Interviewer: What surface does this nanobody cover?

Designer: A patch of helices, strands and loops, mixing hydrophobic side chains with lysines, on a methylated-DNA-[protein]-cysteine S-methyltransferase DNA binding domain-containing protein from Bacteroidota. All structures and binding effects here are computed, not measured.

Interviewer: The target sequence is: MSKKKTWREKLNEFKEKTHVITPEWEEKLGKGKILIPKALDIERLINNTEKGELLTNDIIREILAKEKKVKVTAAIPTGIYLKIIALAAEEERPIQKDNITPYWRVLKPDGSINIKYPGGAEIQMALLESEGHSIEHGQGKRPPKIISFENKLKTNF

The starting binder is: EVKLVESGGGLVQPGGSLRLSCAASGFTFSLHDMAWYRQTPGKQRDLVADILDPSLIDYGDSVKGRFTISRDNTKNTVYLQMNSLKPEDTAVYYCTAVHIFSTSDDREPASWGQGTQVTVSS

Here is the predicted structure of the unmutated complex.
């Protein structure tokens, strides 16, 4: 038996939480509740995409806020869970081959790739190119971006 | 008044250990993502580790497996246990806080401590 918890096991431990938005945050976020999402709900949205479709952090957060009838989904926990989902997917690749959660389809809001995923930028670019996307390579410290990514965003769930 | 006070730095031999502490006051500690950054002269501050709660922890690649971040919300304190220290870990270590309602993915800290020097002799 494994002596170490897998990334999949850790994903199952994360629970949904909500907080009331406090007065000092209402100008920026609005009135209502803020959601700390369940990581498995994020993974579900990713798994509902098809080849050639893309998501961003912002789209995931918006969809979950609507589903849970809250004002906003918290950005920082969402970003953490996306990295863990990618780690779990790559941990499972030896068994599931290409039938893993397609985490590479999730871009930053500006259409740039997320260099913090396992294997870094090159693995994500190769996966996206294999799905028919074209990449504009960044200059200097700028990360690569998907050309015309807005046309590929899945917004209907 | 928001305050972050780091302690526990010092001079240590390669392979040694240090435990950093950061005492926080003046804000709702449990609603903040707490983090350690480090900075060497002439370079930008780099994320070492962050923690929102015991199940939501992230580490920089160069310290994963060697450093452990933890927090005690009853003491408003975040800790960094640093094991197997290497000369490249030499830096000023800063404690930071970001409110979970922040909308920025780039974790621009709203508050920084004064830092504590860690020096690993070569």
């Amino acid at each position: 038996m494994s002596k170490k918890k897998t990334w999949r096991e850790k994903l199952n431990e994360f629970k949904e939480k909500t907080h009331v938005i406090t007065p000092e945050w209402e100008e920026k976020l609005g009135k209502g509740k803020i959601l700390i999402p369940k990581a498995l709900d994020i993974e579900r949205l990713i798994n509902n995409t098809e080849k050639g479709e893309l998501l961003t952090n912002d789209i995931i957060r918006e969809i979950l806020a609507k589903e849970k009838k809250v004002k906003v989904t918290a950005a920082i926990p969402t970003g953490i869970y996306l990295k863990i989902i990618a780690l779990a997917a790559e941990e499972e690749r030896p068994i599931q081959k290409d039938n893993i959660t397609p985490y590479w389809r999730v871009l930053k809001p500006d259409g740039s790739i997320n260099i913090k995923y396992p294997g870094g930028a090159e693995i994500q670019m190769a996966l996206l190119e294999s799905e028919g996307h074209s990449i504009e390579h960044g200059q200097g410290k700028r990360p690569p971006k998907i050309i015309s990514f807005e046309n590929k965003l899945k917004t209907n769930f | 008044e928001v305050k972050l006070v780091e302690s526990g730095g010092g001079l240590v031999q390669p392979g040694g250990s240090l435990r950093l502490s950061c005492a926080a006051s003046g804000f709702t500690f449990s609603l903040h993502d707490m983090a350690w950054y480090r900075q060497t002269p002439g370079k930008q501050r780099d994320l070492v580790a962050d923690i929102l709660d015991p199940s939501l922890i992230d580490y920089g690649d160069s310290v994963k497996g060697r450093f452990t971040i933890s927090r005690d919300n009853t003491k408003n304190t975040v800790y960094l246990q640093m094991n197997s220290l290497k000369p490249e870990d030499t830096a000023v270590y800063y404690c930071t806080a970001v409110h979970i309602f922040s909308t920025s993915d780039d974790r621009e800290p709203a508050s920084w401590g004064q830092g504590t020097q860690v020096t690993v002799s070569s």

How are designs compared?

Designer: Each makes substitutions in the incumbent, the best binder so far, and is judged against it. Numbering is sequential along each chain and follows no antibody scheme.

Interviewer: After Val98 to Trp and His99 to Met, in CDR3, how well does it bind?

Designer: Less well, by prediction. Val98 rests against target Ile76, and His99 hydrogen-bonds to target Trp25. The replacements may fit poorly, but the model cannot place this design reliably.

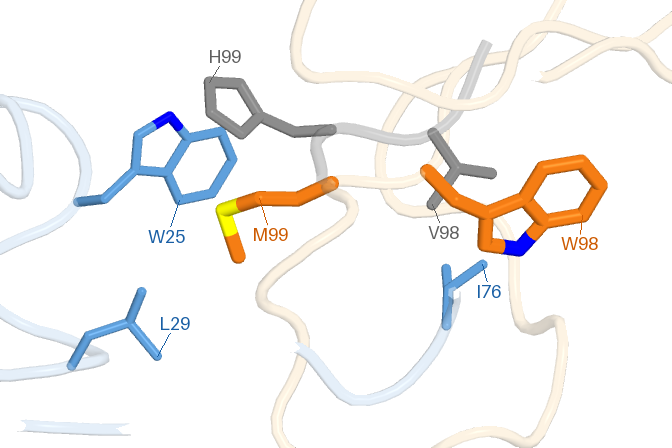
Val98 to Trp and His99 to Met near target Trp25 and Ile76, with old side chains gray, new ones orange and target residues blue. These views use one predicted model apiece and draw its polar contacts as dashes; the text follows the consensus of the predictions, so the two can differ.

Interviewer: Does Phe101 to Lys with Thr103 to Asp bind more tightly or more loosely?

Designer: More loosely, the prediction says. Phe101 nestles among target His19, Ile21, Trp25, Leu29 and Ile34. No dependable pose emerges, but a charge probably suits that largely hydrophobic pocket badly.

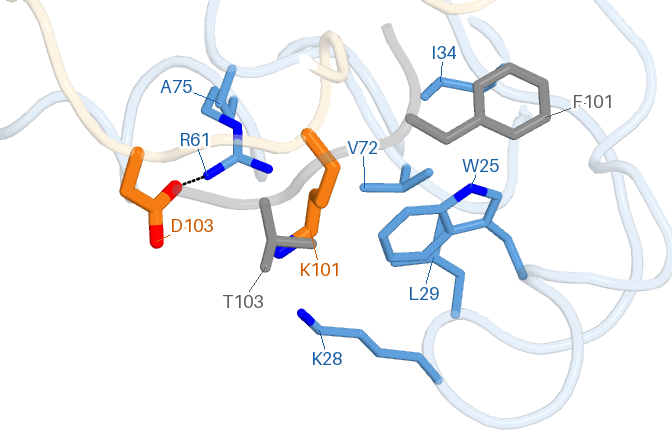
Phe101 to Lys and Thr103 to Asp near target Trp25, Leu29 and Arg61.

Interviewer: Does Leu56 to Ile with Phe101 to His bind more tightly?

Designer: No, predicted binding is weaker, and the pose uncertain. Leu56, in CDR2, lies against target Phe14, Ile80 and Tyr81. Histidine may be too polar to replace Phe101, though either substitution could be responsible.

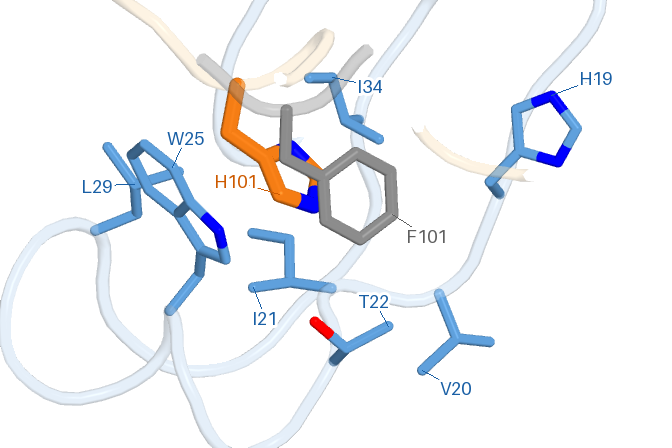
Phe101 to His near target Ile21, Trp25, Leu29 and Ile34.

Interviewer: Are Leu31 to Phe and Ser104 to Phe likely to strengthen binding?

Designer: No, they are expected to weaken it. Leu31, in CDR1, contacts target His19, while Ser104 grazes target Ile76. Without a trustworthy placement for the new rings, the cause is unclear.

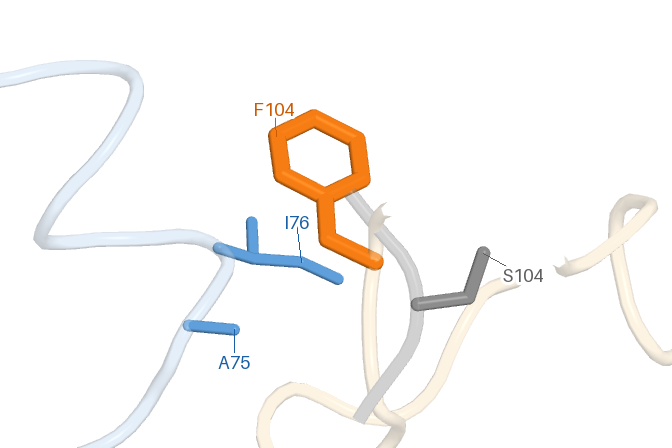
Ser104 to Phe beside target Ala75 and Ile76.

Interviewer: What's the verdict on Ile100 to Gln with Ser104 to Tyr?

Designer: Unfavourable, with weaker computed binding. Both original side chains only brush the target, and their replacements cannot be positioned with confidence, so contacts explain little.

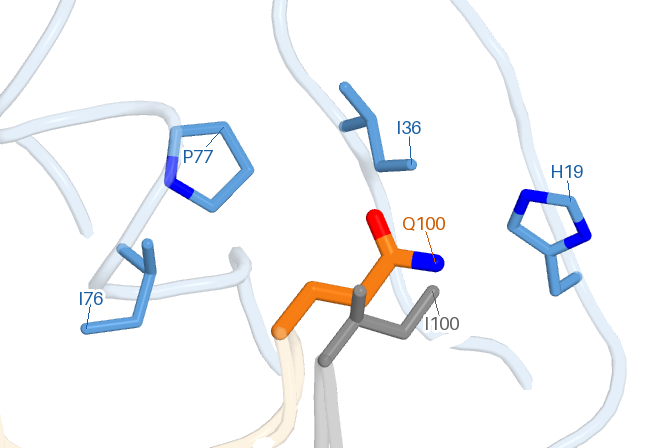
Ile100 to Gln near target His19, Ile36 and Pro77.

Interviewer: After Thr103 to Val, how well does it bind?

Designer: About as well, by prediction, so the incumbent stays. Both side chains skim target Leu29 and Ala75, with valine also near target Lys28 and Arg61. The hydroxyl seems dispensable.

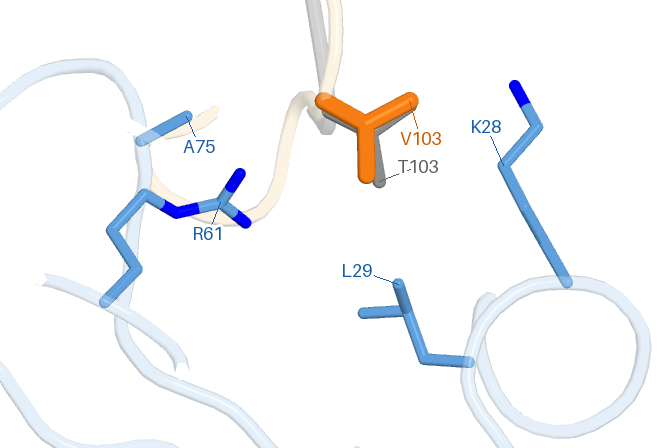
Thr103 to Val beside target Lys28, Leu29, Arg61 and Ala75.

Interviewer: Is binding tighter or looser with His99 to Trp and Thr103 to Met?

Designer: Looser, as modelled. Tryptophan may be too bulky where His99 meets target Trp25, but the pose is unresolved and methionine could contribute.

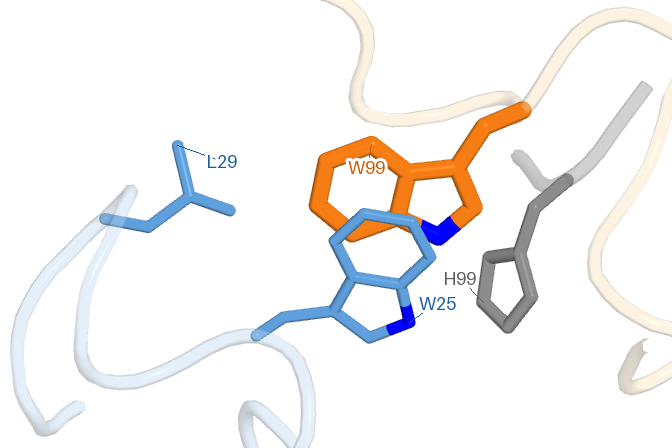
His99 to Trp near target Trp25 and Leu29.

Interviewer: Does His99 to Ser bind more tightly than the incumbent?

Designer: Yes, it is predicted to, and becomes the incumbent. Serine still contacts target Trp25, here without the hydrogen bond. Binder Asp33 and Leu52 gain contact with target Ile76 and Pro77 respectively, while Phe101 leaves target His19. A smaller residue may let the binder settle differently.

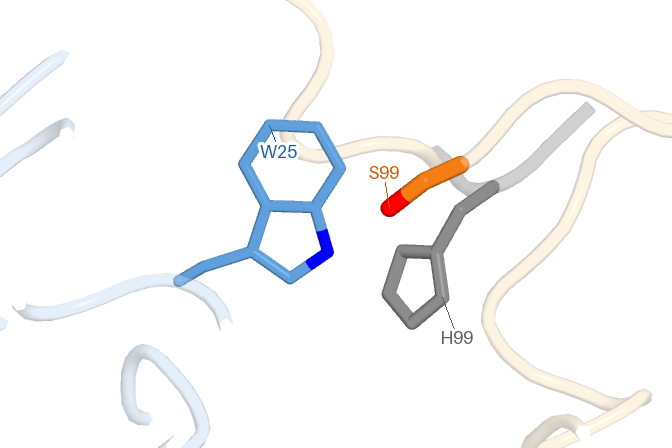
His99 to Ser beside target Trp25.

Interviewer: Are Thr103 to Ile and Asp105 to Tyr likely to strengthen binding?

Designer: No, the prediction is neutral, and neither is kept. Position 103 stays peripheral. Tyrosine trades a hydrogen bond to target Asn57 for broader packing and bonds to target Asp58 and Arg61, while the binder's own Asp58 loses packing against target Lys83. Extra contacts need not bring a gain.

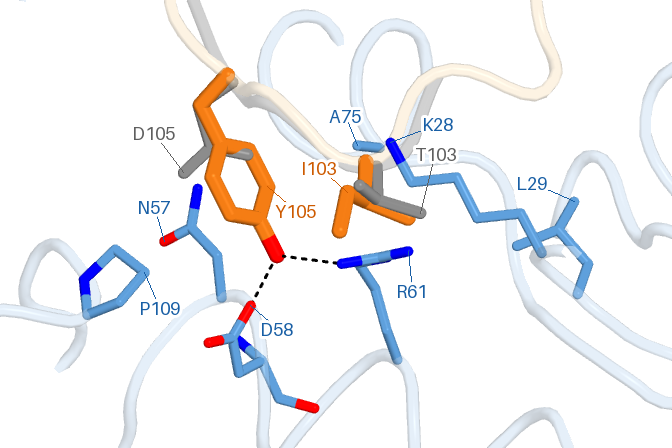
Thr103 to Ile and Asp105 to Tyr near target Asn57, Asp58 and Arg61.

Interviewer: What's the verdict on binder Asp58 to Glu with Ile100 to Gln?

Designer: Very unfavourable, with far weaker predicted binding. Glutamate keeps the salt bridge to target Lys83 but loses the packing there, and glutamine only grazes target His19, which isoleucine rests against. Either loss could matter.

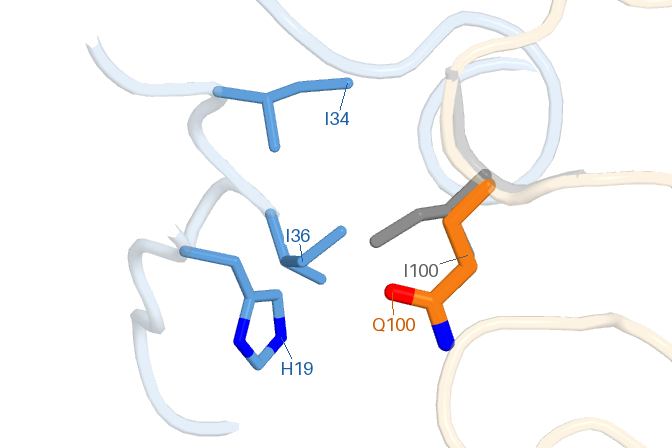
Ile100 to Gln beside target His19, Ile34 and Ile36.

Interviewer: After Ile100 to Asp and Phe101 to Leu, how well does it bind?

Designer: Far less well, by computation, and with no reliable pose. A charge replaces a hydrophobic contact with target His19 and the neighbouring pocket loses its ring, both plausibly costly.

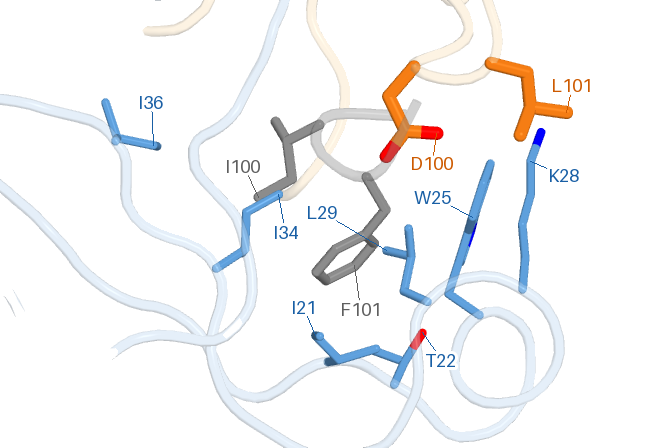
Ile100 to Asp and Phe101 to Leu, laid onto the incumbent's pose, near target Trp25, Ile34 and Ile36.

Interviewer: Is binding tighter or looser with Leu52 to Ile and Ile100 to Leu?

Designer: Neither, as modelled, so the incumbent stands. Position 52 keeps its contact with target Pro77, and position 100 shifts there from target His19. Both stay hydrophobic, which may explain the tolerance.

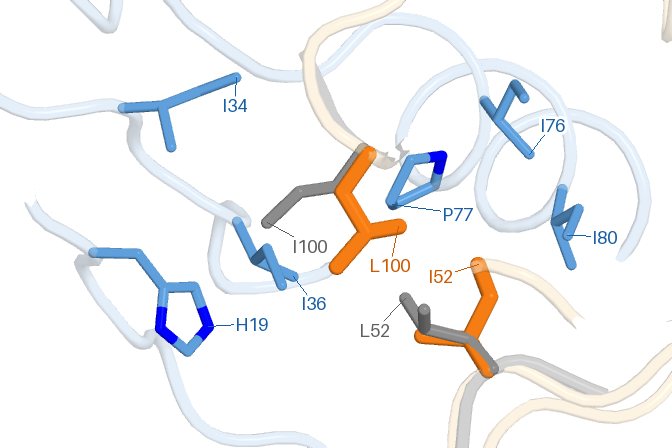
Leu52 to Ile and Ile100 to Leu near target His19 and Pro77.

Interviewer: Does Leu52 to Ile with Phe101 to Ile bind more tightly?

Designer: No, predicted binding is far weaker, with no settled pose. Since Ile52 is tolerated in the previous design, suspicion falls on position 101, where a branched chain may not fill the ring's space.

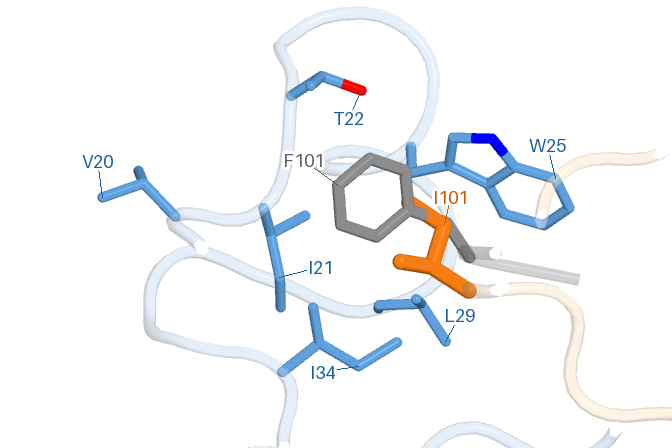
Phe101 to Ile among target Ile21, Trp25, Leu29 and Ile34.

Interviewer: Are Asp50 to Phe and Ser102 to Leu likely to strengthen binding?

Designer: No, they compute as neutral and are dropped. Phe50 lies against target Ile76 and Ile80, where aspartate hardly reaches, and Leu102 stays marginal. Lost packing by binder Asp33, Leu52 and Asp58 may cancel any gain.

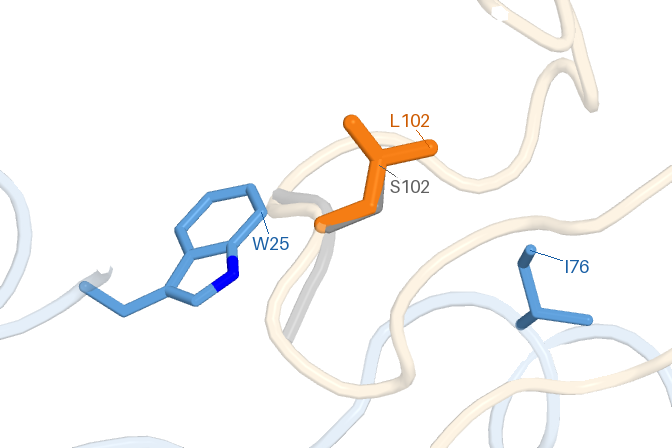
Ser102 to Leu near target Trp25 and Ile76.

Interviewer: What's the verdict on Leu56 to Ile with Arg107 to Pro?

Designer: Favourable: predicted binding improves, and both join Ser99 in the incumbent. Position 56 keeps target Tyr81 and exchanges target Phe14 for Ile80. Proline removes a positive charge near target Lys116 and contacts target Ile76. Relieved repulsion is plausible, but neither substitution is tested alone.

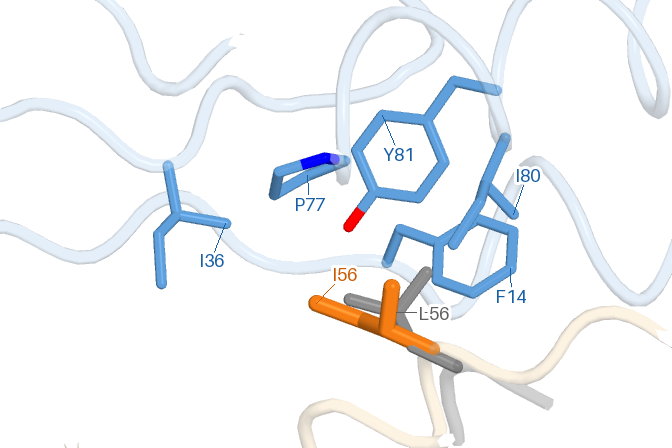
Leu56 to Ile beside target Phe14, Ile80 and Tyr81.

Interviewer: After Phe101 to Ala, how well does it bind?

Designer: Far less well, by prediction. Alanine keeps target Trp25 but loses target Ile21, Thr22, Leu29 and Ile34. This lone substitution is the clearest evidence that the pocket needs filling.

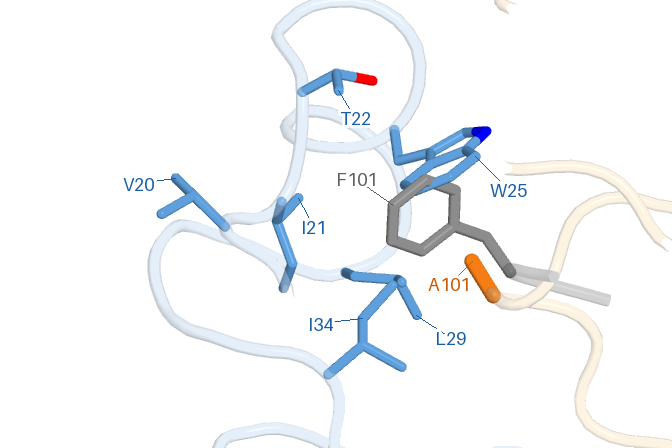
Phe101 to Ala among target Ile21, Thr22, Trp25, Leu29 and Ile34.

Interviewer: Is binding tighter or looser with Leu52 to Phe and binder Asp58 to Gln?

Designer: Tighter, as modelled, and both are kept. Phe52 retains target Pro77 and adds target Ile36 and Ile76. Gln58 gives up the salt bridge to target Lys83 and leans on target Ile80. Together, the added packing may outweigh the lost charge pair.

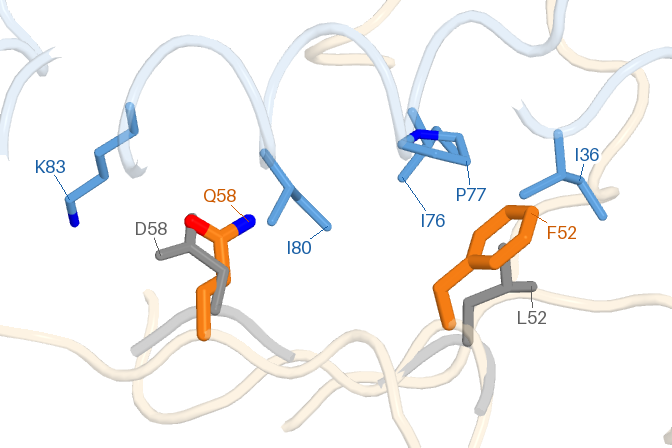
Leu52 to Phe and Asp58 to Gln near target Ile36, Ile76, Pro77, Ile80 and Lys83.

Interviewer: Which design is best overall?

Designer: That one, with Phe52, Ile56, Gln58, Ser99 and Pro107, is predicted to bind far better than the start. Its sequence is: EVKLVESGGGLVQPGGSLRLSCAASGFTFSLHDMAWYRQTPGKQRDLVADIFDPSIIQYGDSVKGRFTISRDNTKNTVYLQMNSLKPEDTAVYYCTAVSIFSTSDDPEPASWGQGTQVTVSS

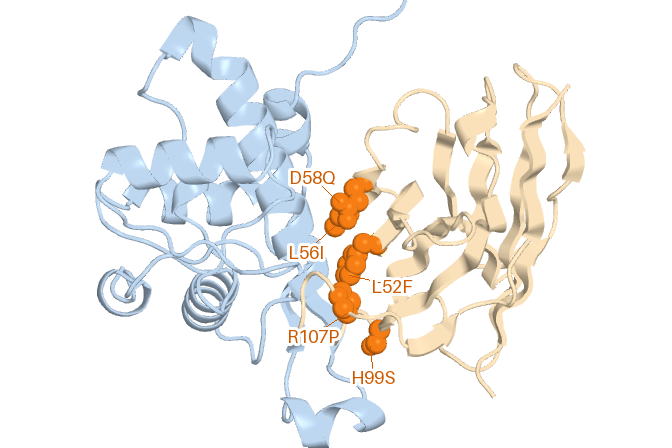
The final complex, with the target pale blue, the binder pale orange and side chains that differ from the start as orange spheres.

Interviewer: What does this target want from a binder?

Designer: The predictions favour phenylalanine at binder position 101, in the pocket around target Trp25, Leu29 and Ile34. Every design replacing it fares worse. They favour a small residue at 99, where serine hydrogen-bonds to target Trp25 in the final model.

They also favour covering target Ile76, Pro77, Ile80 and Tyr81 with hydrophobic Phe52, Ile56, Val98 and Pro107, plus neutral Gln58, although that evidence comes from paired substitutions. Around this core, binder Asp53 and Asp106 form salt bridges with target Lys17 and Lys116. The things to avoid appear to be bulk at 99 or 104, polar residues at 100 and positive charge near target Lys116, none tested in isolation, and above all an emptied pocket at 101.